Client: The target is the Arabidopsis thaliana N-glycosylase/DNA lyase OGG1: MKRPRPTSQPSISSTVKPPLSPPVTPILKQKLHRTGTPKWFPLKLTHTELTLPLTFPTGQTFRWKKTGAIQYSGTIGPHLVSLRQRPGDDAVSYCVHCSTSPKSAELALLDFLNAEISLAELWSDFSKKDPRFGELARHLRGARVLRQDPLECLIQFLCSSNNNIARITKMVDFVSSLGLHLGDIDGFEFHQFPSLDRLSRVSEEEFRKAGFGYRAKYITGTVNALQAKPGGGNEWLLSLRKVELQEAVAALCTLPGVGPKVAACIALFSLDQHSAIPVDTHVWQIATNYLLPDLAGAKLTPKLHGRVAEAFVSKYGEYAGWAQTLLFIAELPAQKTLLQSFSQPINKLDESAEVNETSCDTLKP

The starting nanobody, numbered sequentially, is: QVQLVESGGGLVQPGGSLRLSCAASGFTFSSYDMTWVRQAPGKGPEWIATIGTAGDTYRDDSTKGRFTISRDNAKNTLYLQMTSLKPEDTALYYCAKEGYYDSSDYEPFDYRGPGTQVTVSS

Consultant: All structures and binding effects here are computed estimates, not measurements.

Client: Would skipping the nanobody mutant Y58M+Y100W mean missing a better binder?

Consultant: No, predicted binding is equally poor, so the start remains the current lead. With or without these CDR2 and CDR3 edits, the nanobody has no reliable placement.

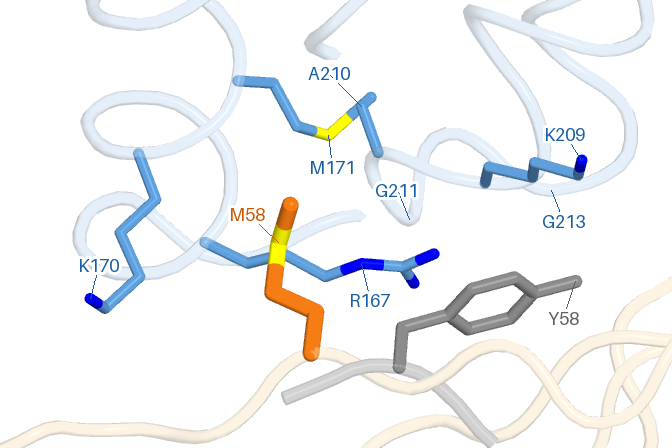
Y58M near target Arg167, Lys170 and Met171, with the old side chain gray, the new orange and target residues blue. These views use one predicted model apiece and draw its polar contacts as dashes; a bond that most other predictions lack is treated as absent in the text.

Client: Is binding impaired by Y58M+Y101S?

Consultant: No, it's predicted to improve, making this the current lead. Two aromatic rings give way to flexible methionine and small serine, but the placement remains too uncertain to explain why that helps.

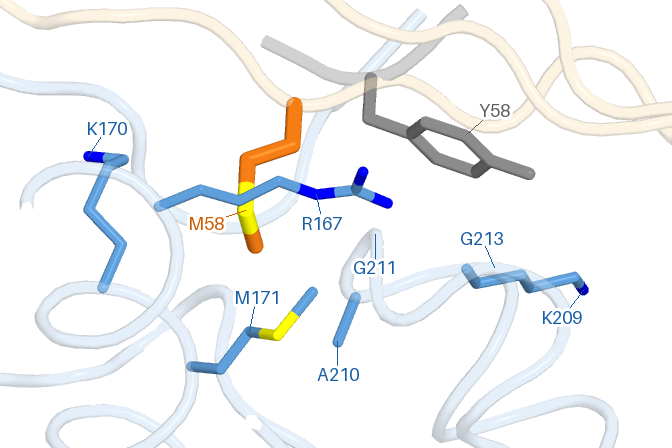
Y58M beside target Lys170, Met171 and Gly211.

Client: Label S101Y+S103T as gain, loss or neutral.

Consultant: Neutral, by prediction. Restoring the ring and adding a methyl group nearby in CDR3 still yields no dependable contacts.

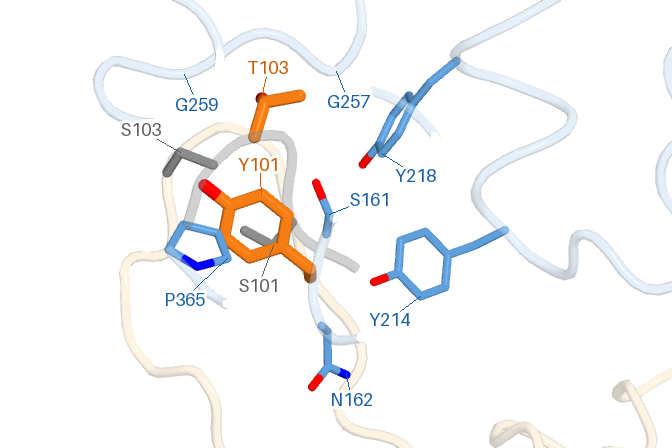
S101Y+S103T near target Asn162, Tyr214 and Tyr218.

Client: G52S+S101Y: keep or toss?

Consultant: Either; modelled binding hardly changes, so the current lead stays. Pairing that tyrosine with a CDR2 serine leaves the docking unresolved.

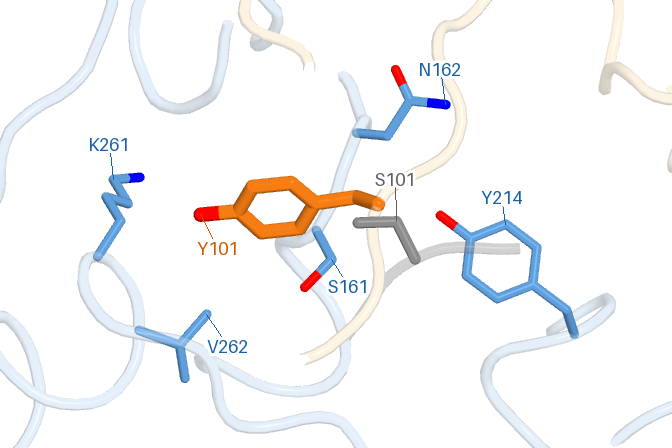
S101Y near target Ser161, Tyr214 and Lys261.

Client: True or false: S101Y alone changes binding very little.

Consultant: True, as predicted. Previously unplaced, binder position 101 now just grazes target Ser161, Tyr214, Tyr218 and Gly259. Ser101 stays, but since reverting it costs little, Met58 probably supplies the earlier gain.

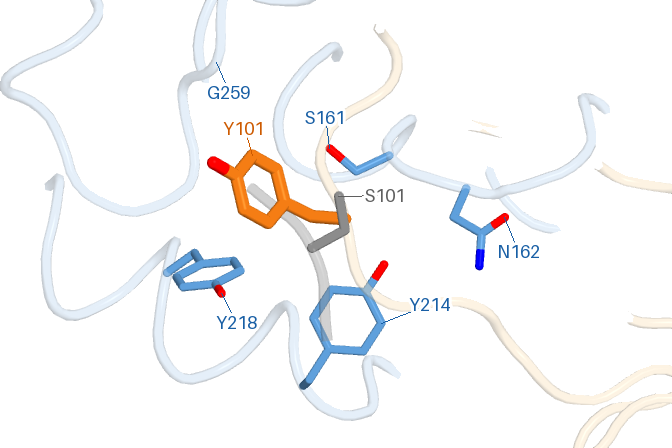
S101Y with target Ser161, Tyr214, Tyr218 and Gly259.

Client: I'm tempted to drop D102P. Would I miss a better binder?

Consultant: Yes, it's expected to bind better and becomes the current lead. The binder's aspartate has no trustworthy placement, whereas proline brushes target Tyr218, Gly257 and Gly259. Such light contact suggests loop stiffening or charge removal may matter more than packing in this setting.

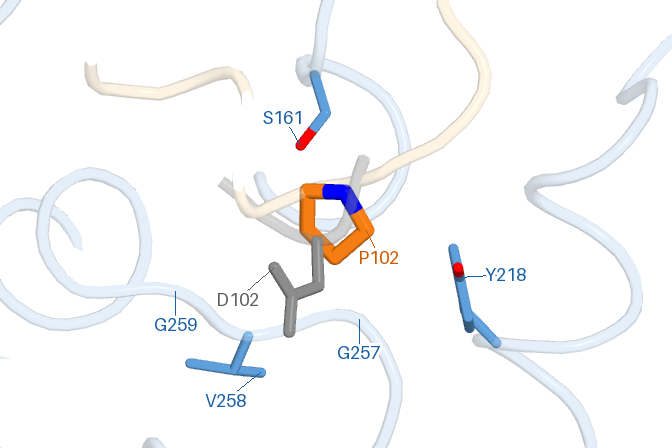
D102P near target Tyr218, Gly257 and Gly259.

Client: Is binding impaired by S101Y+P102D+S103L?

Consultant: No, predicted binding is preserved, and the current lead stays. CDR3 trades light contacts around target Tyr218 for the target's N-terminus: binder Asp102 forms a salt bridge with target Arg5, while binder Leu103 rests against target Tyr214 and Tyr218. Binder Met58, however, loses target Lys170 and Met171, so gains and losses may cancel.

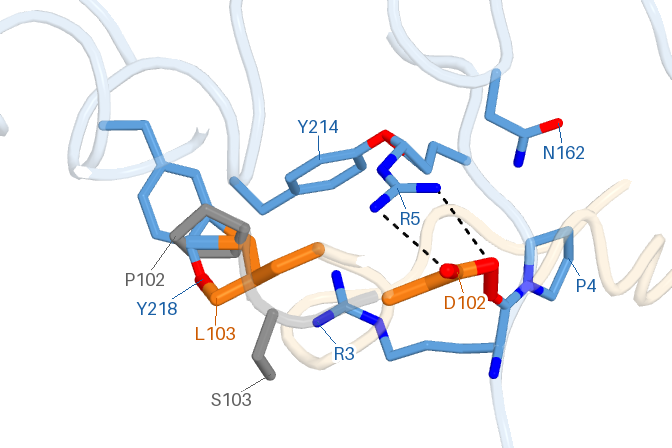
P102D+S103L near target Arg5, Tyr214 and Tyr218, with the old binder overlaid on the new pose.

Client: Gain, loss or neutral for D33E+S104D?

Consultant: A predicted gain, and both edits carry forward. In CDR1, Asp33 only skims the target, whereas Glu33 forms salt bridges with target Arg167 and Arg215, which binder Glu98 gives up as the pose shifts. Binder position 104 still just grazes target Asn162. Glutamate's longer reach is a plausible cause, though neither edit is isolated.

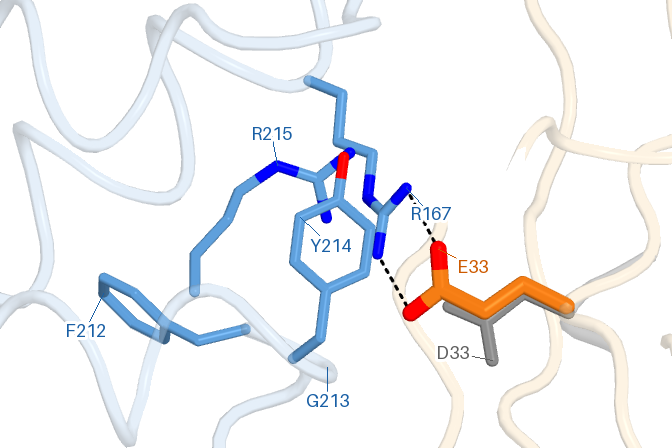
D33E with target Arg167 and Arg215, the old binder overlaid on the new pose.

Client: R59Y+T63V+P102D+S103F+D104G: keep or toss?

Consultant: Keep; computed binding improves, giving a new current lead. Binder position 102 lets go of target Tyr218, but Phe103, replacing an unengaged serine, nestles against target Asp280, Leu300, Thr301 and Pro302. The binder's backbone gains hydrogen bonds from Gly104 to target Lys261 and from Asp105 to target Asn162 and Asn163.

Losing proline and gaining glycine may let CDR3 settle into this shape, though no single edit can be credited. Binder Tyr59 only brushes target Lys170, like the arginine it replaces, and framework position 63 stays clear.

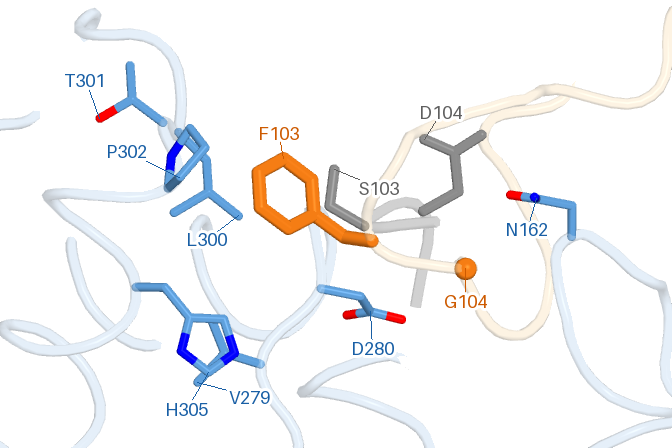
S103F+D104G near target Asp280, Leu300 and Pro302, with the old binder overlaid on the new pose.

Client: True or false: D56Q+Y100S+Y106A+E107H changes binding very little.

Consultant: False; predicted binding deteriorates sharply, and no credible placement survives. In the current lead, Asp56 and Glu107 hydrogen-bond to the target backbone at Gly213 and Ile165, respectively. Binder Tyr100 lies against target Asn162, and binder Tyr106 against target Phe62, Ile168 and Phe328. Losing both acids and both rings together probably removes too much support.

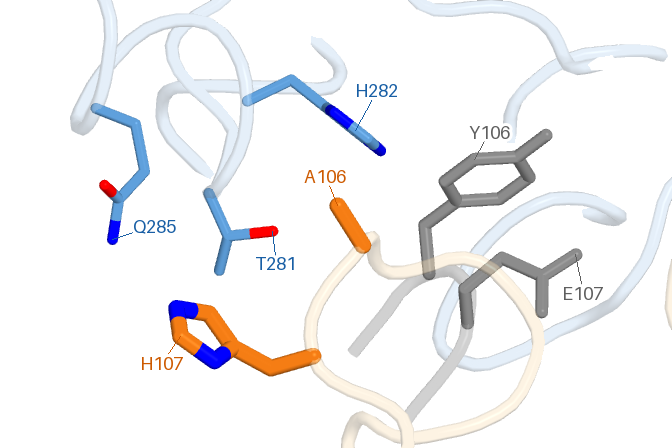
Y106A+E107H near target Thr281, His282 and Gln285, with the old binder overlaid on the new pose.

Client: Would dropping K97R+P108G mean missing a better binder?

Consultant: No, drop it; modelled binding declines. Binder position 97 makes no lasting contact either way. Binder Pro108 sits against target Asn162 and Asn163, while glycine scarcely reaches the latter. The pose shifts, and binder Gly104 and Asp105 each lose a backbone hydrogen bond, suggesting that proline braces the loop.

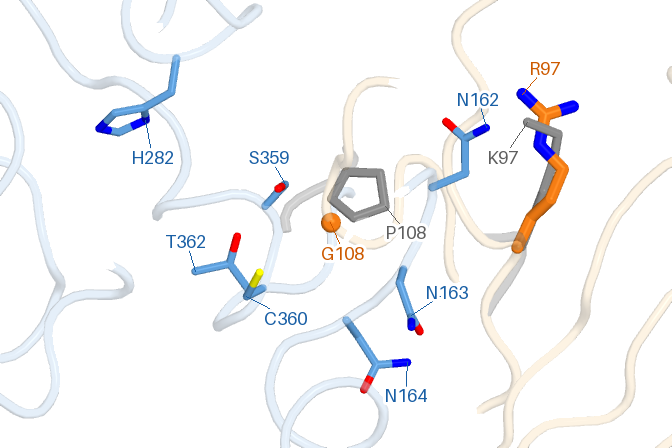
P108G+K97R with target Asn162, Asn163 and Asn164.

Client: Is binding impaired by F103V+Y106N+F109T?

Consultant: Yes, it's predicted to weaken, so the current lead stands. Binder Val103 leaves the phenylalanine's patch for a backbone bond with target Gly259. Binder Asn106 meets target Ser161 and Lys261 instead of the target's Phe62 and Phe328. Binder position 109 is unengaged in both. New hydrogen bonds to target Tyr218 apparently cannot offset the lost packing and backbone bonds.

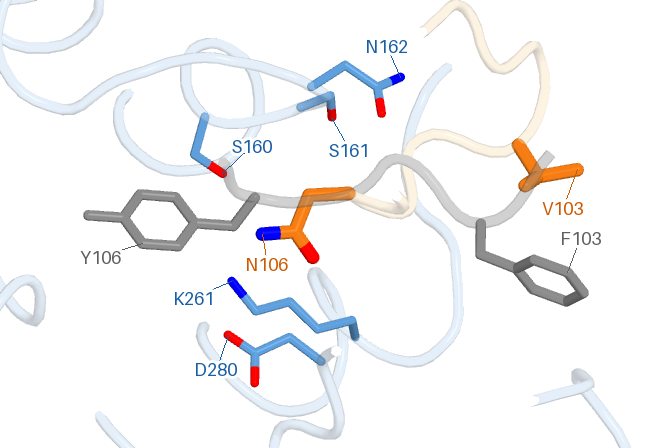
Y106N+F103V near target Ser161 and Lys261, with the old binder overlaid on the new pose.

Client: Label T35N+V63T+K97R+E98Q+Y100H as gain, loss or neutral.

Consultant: Gain, as computed; this mutant becomes the current lead. Binder Glu98 hydrogen-bonds to target Asn164, whereas Gln98, whose amide can donate a hydrogen bond, engages the backbone of target Asn162. That may help, but other changes are mixed. Binder His100 touches target Asn162 more lightly than tyrosine, binder Asn35 newly grazes target Asn164, and binder Tyr106 loses target Ile168. Binder positions 63 and 97 stay off the interface.

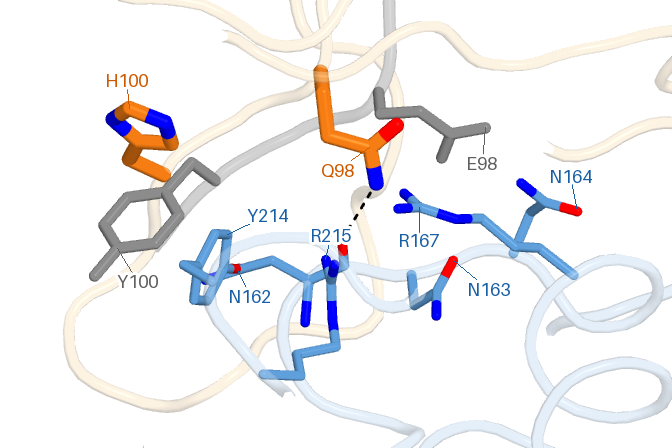
E98Q+Y100H near target Asn162, Asn164 and Tyr214.

Client: M58W+F103Y: keep or toss?

Consultant: Toss; expected binding is far worse, with no reliable docking. Binder Met58 fits against target Lys170, Met171 and Gly211, and binder Phe103 against target Thr301, Pro302 and His305. The bulky indole or the added hydroxyl may crowd those sites; either or both could be responsible.

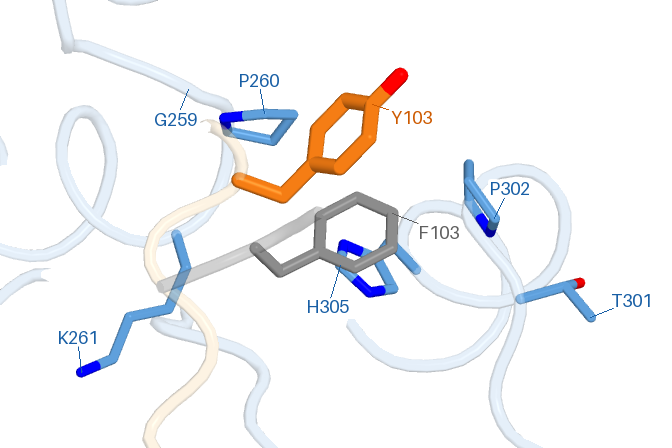
F103Y with target Thr301, Pro302 and His305.

Client: True or false: G104Q+Y106R changes binding very little.

Consultant: True in the predictions, so neither edit is adopted. Binder Gln104 keeps glycine's backbone bond to target Lys261 and adds hydrogen bonds nearby. Binder Arg106 replaces a now loosely engaged tyrosine and bonds to the backbone of target Thr58 and Gly59, but approaches the target's positive Lys261. Repulsion and the cost of burying polar groups may cancel the benefit.

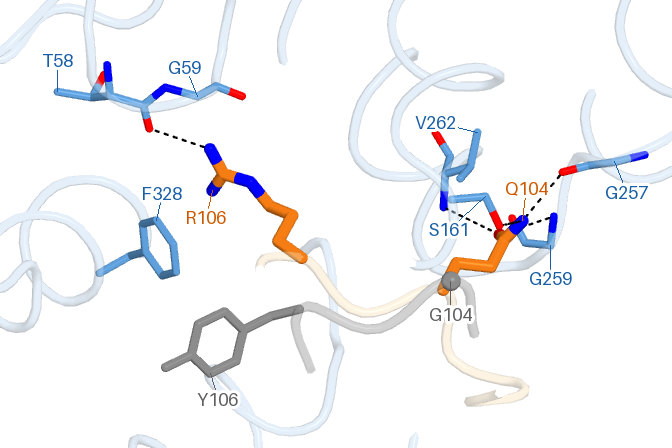
Y106R+G104Q near target Thr58, Gly59, Ser161 and Val262.

Client: I'm tempted to drop N35T+T63V+G99A+D102E. Would I miss a better binder?

Consultant: Yes, keep it; predicted binding improves. Binder Glu102 reaches target Pro302, where the shorter aspartate makes no lasting contact. Binder Ala99 skims target Asn162 as glycine does and might steady the loop, while binder Thr35 and Val63 sit clear of the target. These modest changes only partly explain the gain.

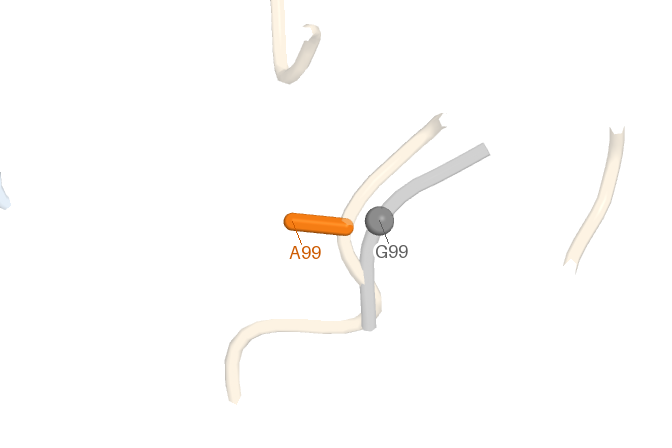
G99A, with no target residue close enough to draw.

Client: Which design is best overall?

Consultant: That last mutant, predicted to bind far better than the start, with a confidently modelled interface: QVQLVESGGGLVQPGGSLRLSCAASGFTFSSYEMTWVRQAPGKGPEWIATIGTAGDTMYDDSVKGRFTISRDNAKNTLYLQMTSLKPEDTALYYCARQAHSEFGDYEPFDYRGPGTQVTVSS

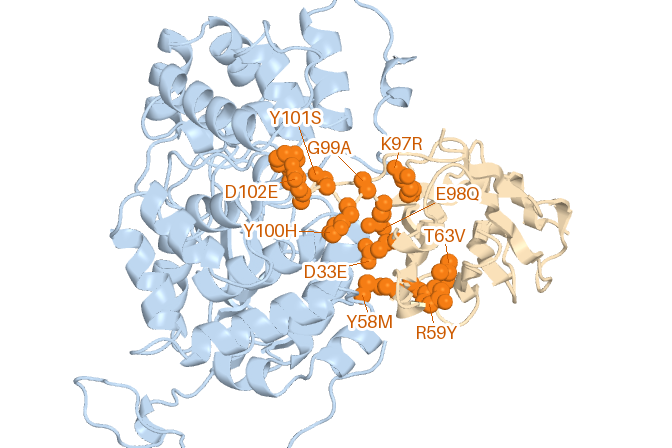
The final complex, with the target pale blue, the binder pale orange and side chains differing from the start as orange spheres.

Client: What does this target want from a binder?

Consultant: The predictions favor acids facing its basic patch: binder Glu33 for target Arg167 and Arg215, and framework Asp61 for target Lys170. Alongside them, the binder's flexible Met58 and aromatic Trp47 cover the target helix bearing Arg167 and Lys170, while binder Asp56 bonds to target Gly213.

In CDR3, they favor phenylalanine at 103 against target Leu300 through Pro302, and a backbone that pairs with target Asn162 and Asn163 through binder Asp105 and Glu107, probably braced by Pro108. The binder's amide at 98 and longer acid at 102 accompany gains, though neither is isolated. Binder Tyr106 meets target Ile165 and Phe328, but arginine is tolerated there together with Gln104.

They disfavor enlarging binder positions 58 and 103 together, combinations that strip CDR3 of aromatic rings, and the pair of edits that replaces Pro108 with glycine. Extra contacts alone do not ensure better predicted binding.